# Designing a minibinder against a bacterial VCBS repeat-containing protein

Target, a VCBS repeat-containing protein: MEQHPRFVADLTGDGKADIIGFGHDGVWVALNNGSGGFHPAQFVLQELGYNQGWRVEQHPRFVADLTGDGKADIIGFGHDGVWVALNNGSGGFHPAQFVLQELATTKAGGWSSIRGSSRT

Starting binder: QNMSKSTLKKYKKVQKKYVGEISEAMRALNKEGPEAVDAIAKRVFKDMDEEDAKYGKEFVLDLYLALNQ

A model of the two together, with the target as the first chain:
């Protein structure tokens, strides 16, 4: 199974798609050069990669604008819950933050078992 | 340790099918506020299966609140 997934999204808000890759050591970005190609890939985040335990079949990742600023963010579904690395506005990302424990499937009578957060 | 099979199936479906809808709903939540989530889901998730739309609405609201708390 390919363990270096790549995604395409606008990271700078310029309306042109950029490339985001999840490699061994973390996240790489190749920004659109505006002329039919891309700048060389740059390492932008030492998280969410293979060496941090992320596996394509168990830990889906994707990119999407989550804040409405026109710049795509990273979402990762880890074994303990949902992690988000927000776009820093400069072609990279802030450190990943744990945002949701494993989701409950109902509110009234079907709460899933949720492992406690260990954010300390 | 891995997440439950049920949860993983839902997350993979989001990754493969609904990234655009999730992004649009999050953009709308940031513009209109979380009180509009029912209207946002009705508008943005109109072409999703009813079960997926219900899950999607709960997910984007929870995500929005976590990112804005």
């Amino acid at each position: 199974m390919e363990q270096h997934p790549r995604f395409v999204a606008d990271l700078t808000g310029d309306g042109k798609a950029d490339i985001i890759g999840f490699g061994h050591d973390g996240v790489w970005v190749a920004l659109n050069n505006g002329s039919g190609g891309f700048h060389p890939a740059q390492f932008v985040l030492q998280e969410l990669g293979y060496n941090q335990g992320w596996r394509v079949e168990q830990h889906p990742r994707f990119v999407a604008d989550l804040t409405g600023d026109g710049k795509a963010d990273i979402i990762g579904f880890g074994h303990d819950g949902v992690w988000v690395a927000l776009n820093n506005g400069s072609g990279g990302f802030h450190p990943a933050q744990f945002v949701l424990q494993e989701l409950a499937t109902t509110k009234a009578g079907g709460w899933s078992s949720i492992r406690g957060s260990s954010r300390t | 340790q891995n997440m439950s099979k049920s949860t993983l199936k839902k997350y993979k479906k989001v990754q493969k099918k609904y990234v655009g809808e999730i992004s649009e709903a999050m953009r709308a939540l940031n513009k209109e506020g979380p009180e509009a989530v029912d209207a946002i889901a009705k508008r943005v998730f109109k072409d999703m299966d009813e079960e997926d739309a219900k899950y999607g609405k709960e997910f984007v609201l929870d995500l929005y609140l976590a990112l804005n708390q």

All structures here are computed, and every reported effect on binding comes from a calculated interface score rather than an experiment.

## The binder's fourth helix

Step 1 changed the binder's glutamate 58 to aspartate, and predicted binding was essentially unchanged. Neither side chain stayed in contact with the target, so shortening the acid had little to disturb. The starting binder remained the best design so far.

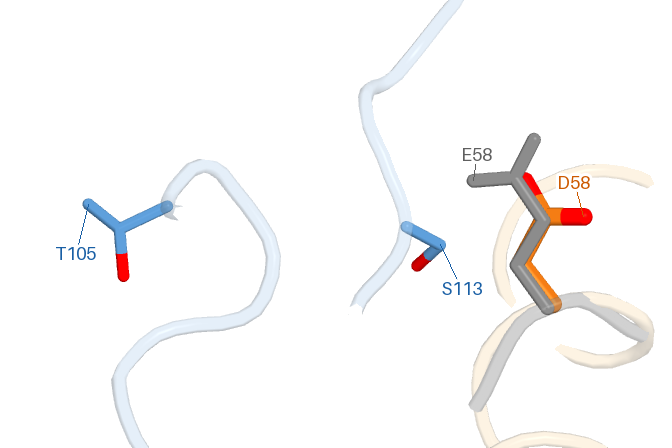
Glutamate 58 to aspartate near target Thr105 and Ser113, with the old side chain gray, the new one orange and target residues blue. Dashes in these pictures mark polar contacts in a single prediction; only those that persist from model to model count as bonds in the text.

Step 2, leucine 67 to glycine, made the modelled interface deteriorate sharply. Leucine had rested against the target's Leu66 and Val84, whereas glycine only grazed Leu66 and Thr67. The binder moved, parting its Tyr11 from target Phe77 and breaking the hydrogen bond from its Lys12 to the backbone of target Glu57. Removing the side chain probably left a hydrophobic patch uncovered.

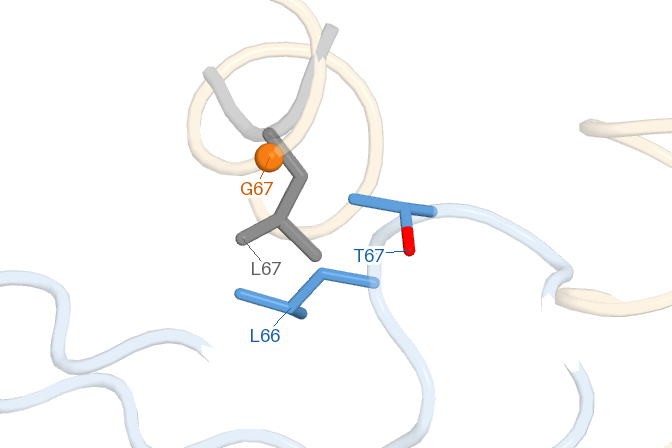
Leucine 67 to glycine with target Leu66 and Thr67, the old binder laid onto the new pose.

## The first and fourth helices around target Phe77

Step 3 combined tyrosine 11 to leucine with phenylalanine 59 to arginine, and the variant scored far below the best design so far. Both original rings had touched the target's Phe77, and the binder's Phe59 had also reached target Leu100. The variant could not be placed reliably on the target. Losing both rings while bringing a charge to a nonpolar surface was a plausible cause, though the mutations were not tested separately.

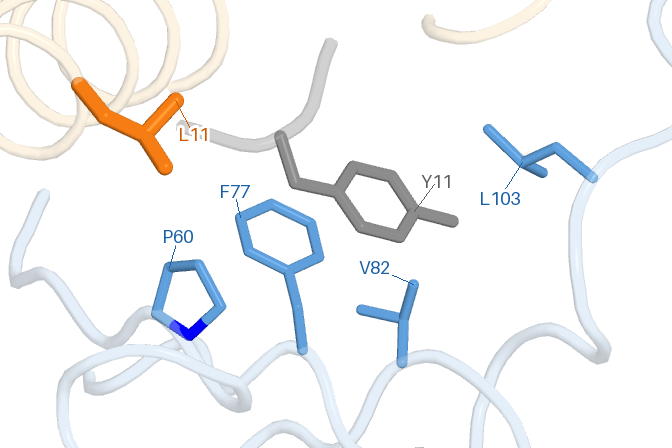
Tyrosine 11 to leucine with target Pro60, Phe77, Val82 and Leu103, the variant laid onto the earlier design's pose.

In step 4, glutamine 15 to glutamate and leucine 63 to tyrosine together greatly reduced predicted binding. The binder's Gln15 had lain against target Pro60 and hydrogen bonded to the backbone of Arg61, while its Leu63 had met target Leu66. Again, no dependable binding arrangement emerged. Glutamate lacks glutamine's hydrogen-bond donor, and tyrosine needs more room than leucine, so either could have been responsible.

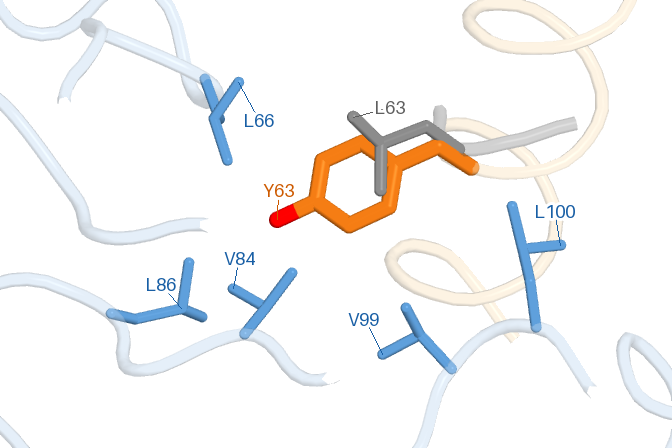
Leucine 63 to tyrosine with target Leu66, Val84, Leu86, Val99 and Leu100.

Step 5 paired lysine 12 to asparagine with glutamine 15 to tryptophan, and the result ranked lower. The tryptophan spread across the target's Phe62, Ala64, Leu66, Ile75 and Phe77, and the asparagine also touched Phe77. However, the original hydrogen bonds to the target backbone at Glu57 and Arg61 disappeared, and the binder's Tyr11 left Phe77. The binder settled in a shifted position, with its N-terminus beside target Leu100, Gln101 and Leu103. The broad new hydrophobic contact apparently did not repay what was lost.

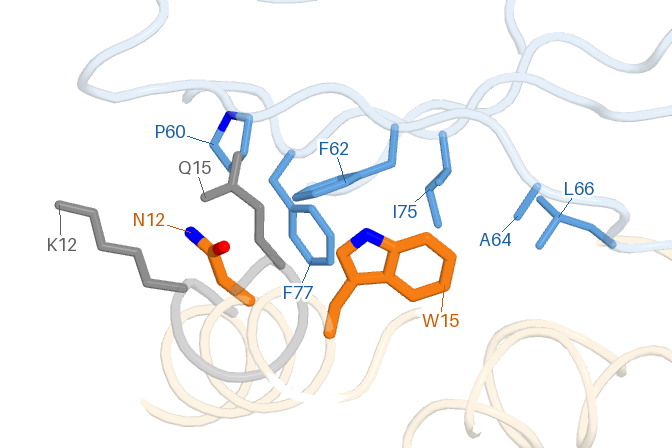
Glutamine 15 to tryptophan and lysine 12 to asparagine with target Pro60, Phe62, Ala64, Leu66, Ile75 and Phe77, the old binder laid onto the new pose.

## The target's Leu66 loop and its neighbors

With leucine 67 to asparagine, step 6 was far inferior by the score. Leucine's contacts with target Leu66 and Val84 gave way to glancing ones with Val84, Leu86 and Val99. The binder's N-terminus again reached the target as the binder moved, and its Tyr11 lost Phe77. Asparagine is close to leucine in size, which suggested that this site needed nonpolar character as well as volume.

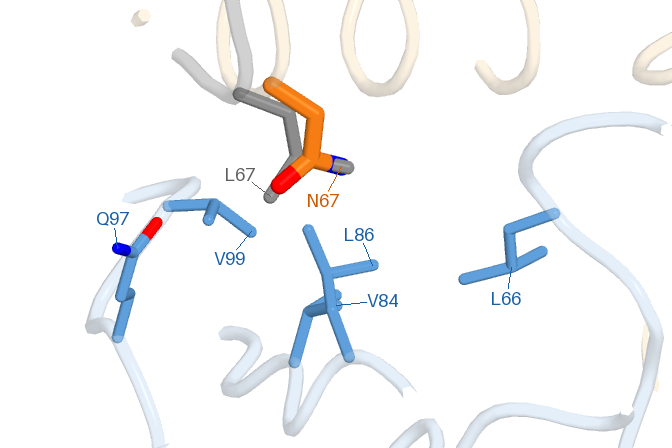
Leucine 67 to asparagine with target Leu66, Val84, Leu86, Gln97 and Val99.

Step 7 introduced arginine 27 to asparagine and aspartate 62 to leucine, with no appreciable change in predicted binding. Arginine, on the binder's second helix, had touched target Asp65 and Gly68. Asparagine kept only Gly68 but hydrogen bonded to its backbone. The new leucine met target Leu100, as aspartate had. A shift of the binder added contacts at its N-terminus and removed others along its first helix, and these may have balanced out. Neither mutation was kept.

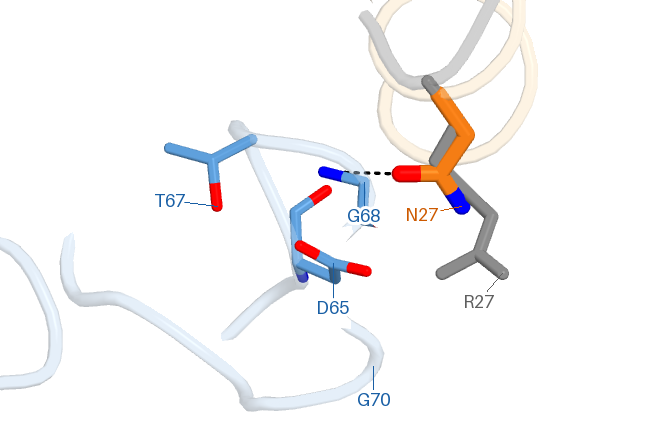
Arginine 27 to asparagine with target Asp65, Thr67, Gly68 and Gly70.

For step 8, lysine 12 to tyrosine and leucine 67 to phenylalanine, the score was about level with the best design so far. Phenylalanine retained the target's Leu66 and Val84 and added Thr67 and Leu86. Tyrosine exchanged lysine's contact with target Glu57 for Phe7 and Phe62. This was consistent with a large hydrophobic residue suiting position 67, although the partner mutation and a different binding orientation limited that inference. The pair was set aside.

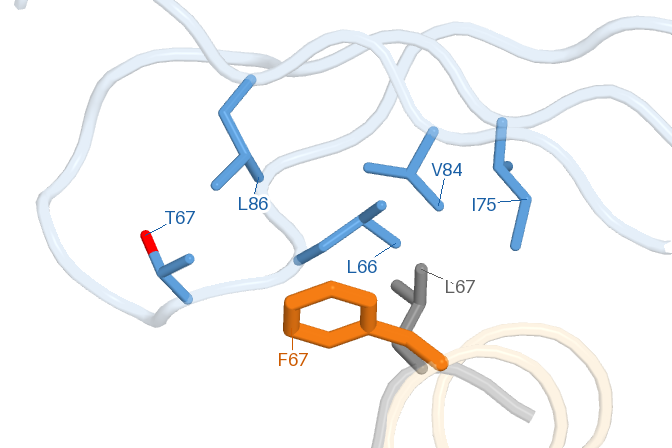
Leucine 67 to phenylalanine with target Leu66, Thr67, Ile75, Val84 and Leu86, the old binder laid onto the new pose.

Step 9 changed only methionine 26 to glutamine, and predicted binding fell steeply. Methionine had leaned from the second helix onto target Leu66, and without it the binder's placement became uncertain. Since glutamine has a similar length, its polar amide was the likely problem, either against Leu66 or within the binder's own fold.

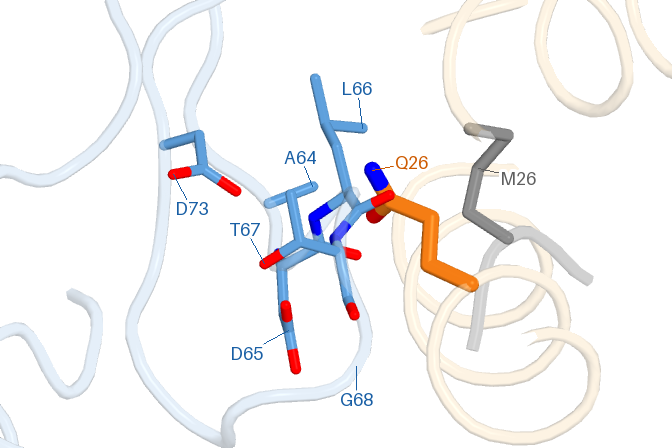
Methionine 26 to glutamine with target Ala64, Asp65, Leu66, Thr67, Gly68 and Asp73, the variant laid onto the earlier design's pose.

Leucine 67 to glutamate, in step 10, ranked much lower. The binder adopted another orientation, in which glutamate touched target Leu86 instead of Leu66 and Val84. Burying a carboxylate among such side chains is costly. Together with glycine and asparagine, this result pointed to a need for hydrophobic bulk here.

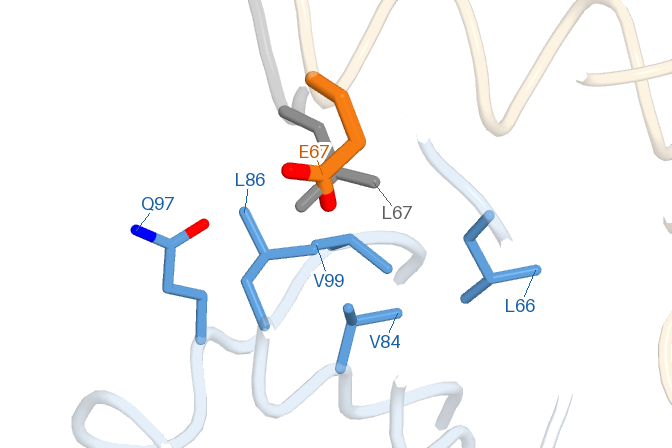
Leucine 67 to glutamate with target Leu66, Val84, Leu86, Gln97 and Val99.

## The first and second helices, from target Pro60 to Gly68

Step 11 changed lysine 16 to methionine, and the modelled interface improved. Lysine had made no lasting contact, whereas methionine lay against the target's Pro60 and Phe62, a surface well suited to a flexible, uncharged side chain. The binder shifted, its Leu8 leaving target Gln58 and Pro60 and its Lys12 losing the hydrogen bond to Glu57. Its Gln1 gained a backbone hydrogen bond with target Gln101, and its Asn2 reached Leu103. Those N-terminal contacts had also appeared in lower-ranking variants, so methionine's own contacts seemed the likelier explanation. This became the best design so far, and later steps carried Met16.

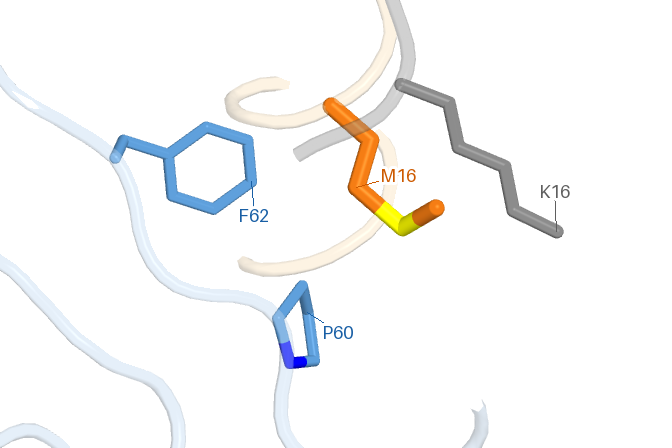
Lysine 16 to methionine with target Pro60 and Phe62, the old binder laid onto the new pose.

Step 12 combined lysine 5 to leucine with arginine 27 to tyrosine and ranked about the same as the Met16 design. Leucine touched target Glu102 just as lysine had. Tyrosine kept target Gly68 but lost the salt bridge that arginine now made with Asp65. New contacts from the binder's Asn30 and Lys31 to Gly68, and from its Leu67 to target Leu66, may have compensated. The salt bridge appeared dispensable, but neither mutation was retained.

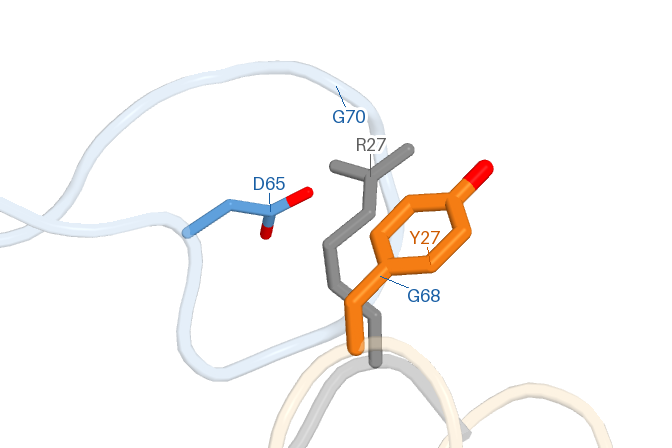
Arginine 27 to tyrosine with target Asp65, Gly68 and Gly70.

In step 13, tyrosine 11 to methionine and leucine 65 to tyrosine caused a large drop in predicted binding. The binder's Tyr11 had spanned target Phe77 and Leu100, but methionine merely brushed Phe77, and the binder's Leu8 lost target Gly81. Neither residue at position 65 engaged the target consistently. The missing ring at position 11 was therefore the more direct explanation, and it fitted step 3, though an effect of Tyr65 on the binder's fold could not be excluded.

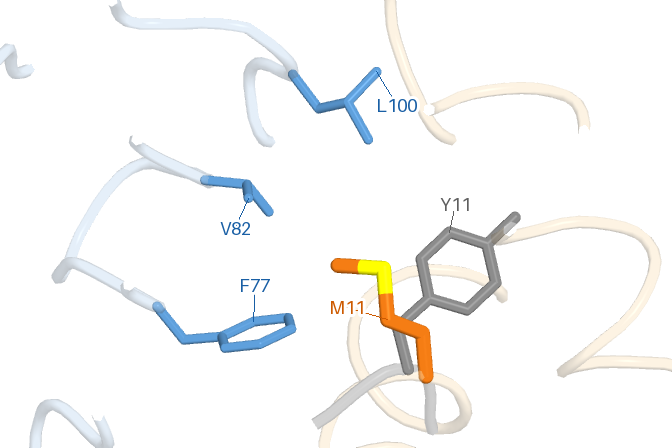
Tyrosine 11 to methionine with target Phe77, Val82 and Leu100.

## The target's hydrophobic strands and adjoining loop

Step 14, serine 4 to threonine with leucine 63 to alanine, scored far below the best design so far. Serine had been clear of the target, and threonine only skimmed its Glu102. The binder's Leu63 had been touching target Ile75, while alanine came only lightly against Leu100. The binder's Leu67 gained target Leu86 and Val99, but its Tyr11 lost Phe77. A gap left by the smaller alanine was a reasonable, though unisolated, cause.

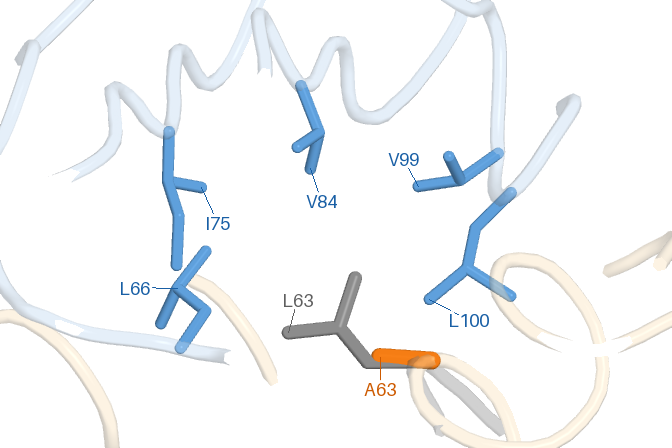
Leucine 63 to alanine with target Leu66, Ile75, Val84, Val99 and Leu100.

The modelled interface deteriorated markedly in step 15, which brought aspartate 62 to glutamine and alanine 66 to isoleucine. Glutamine was left with only a marginal version of aspartate's contact with target Leu100. Isoleucine touched both Val99 and Leu100, where alanine had touched Val99, and the binder's Leu63 lost target Ile75. The branched side chain may have wedged the fourth helix away. Position 62 had accepted leucine in step 7, which made isoleucine the stronger suspect without settling the matter.

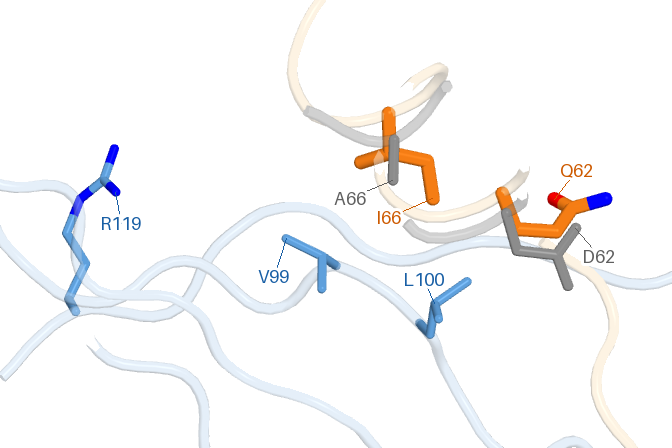
Alanine 66 to isoleucine and aspartate 62 to glutamine with target Val99, Leu100 and Arg119.

Step 16 joined glutamine 15 to threonine with arginine 27 to lysine, and predicted binding improved. Since step 11, the binder's Gln15 had lain against target Phe62 and Phe77, and threonine kept both contacts. Lysine stayed beside target Asp65 and Gly68 without arginine's salt bridge. The binder's Leu67 gained target Leu86, while its Leu8 lost Phe77 and Gly81 and its Leu63 lost Ile75. The compact threonine may have fitted the aromatic surface better, but the contacts did not clearly explain the gain, and neither mutation could be credited alone. Both were kept.

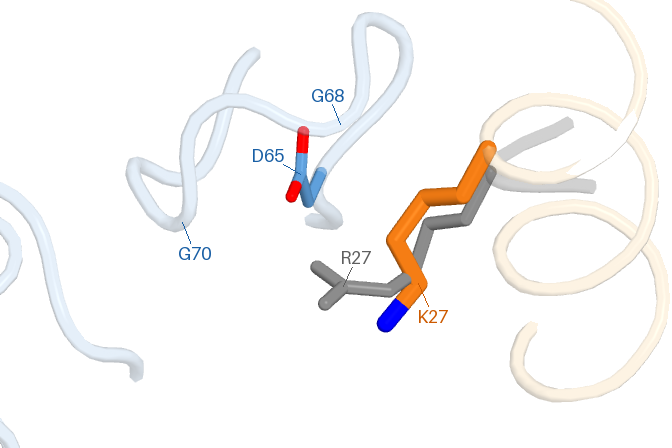
Arginine 27 to lysine with target Asp65, Gly68 and Gly70.

## The resulting interface

The best design overall carried glutamine 15 to threonine, lysine 16 to methionine and arginine 27 to lysine. It scored far above the starting binder, and its interface was predicted with confidence.

Final binder: QNMSKSTLKKYKKVTMKYVGEISEAMKALNKEGPEAVDAIAKRVFKDMDEEDAKYGKEFVLDLYLALNQ

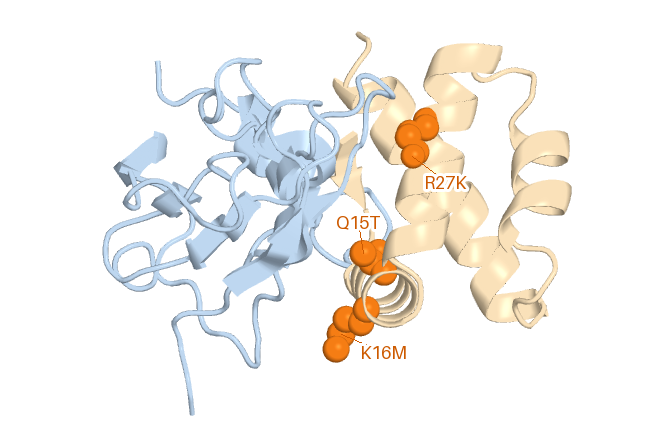
The whole final complex, with the target pale blue, the binder pale orange and the side chains that differ from the start as orange spheres.

The predictions favored close nonpolar coverage of the target's hydrophobic strands and neighboring loops. The clearest evidence came from single mutations, which supported the binder's Met16 against target Pro60 and Phe62, Met26 against Leu66, and Leu67 against Val84 and Leu86. Paired mutations suggested keeping the binder's aromatic Tyr11 and Phe59 on target Phe77 and Leu100, a compact Thr15 beside Phe62 and Phe77, and a small Ala66 against Val99. They also supported leucine at position 63, although it had no steady target contact in the final model.

Polar contacts in that model relied on the target's backbone. The binder's Gln1 and Met3 hydrogen bonded near target Gln101 and Leu103, and its Lys12, Ser23 and Asn30 bonded to target Gln58, Asp65 and Leu66, respectively. Binder position 27 tolerated varied side chains in paired mutations and did not appear to need a salt bridge.

The predictions argued against glycine, asparagine or glutamate at binder position 67 and glutamine at 26. Less certainly, they disfavored removing the rings at 11 and 59, changing the size of Leu63, or adding bulk at 15 and 66.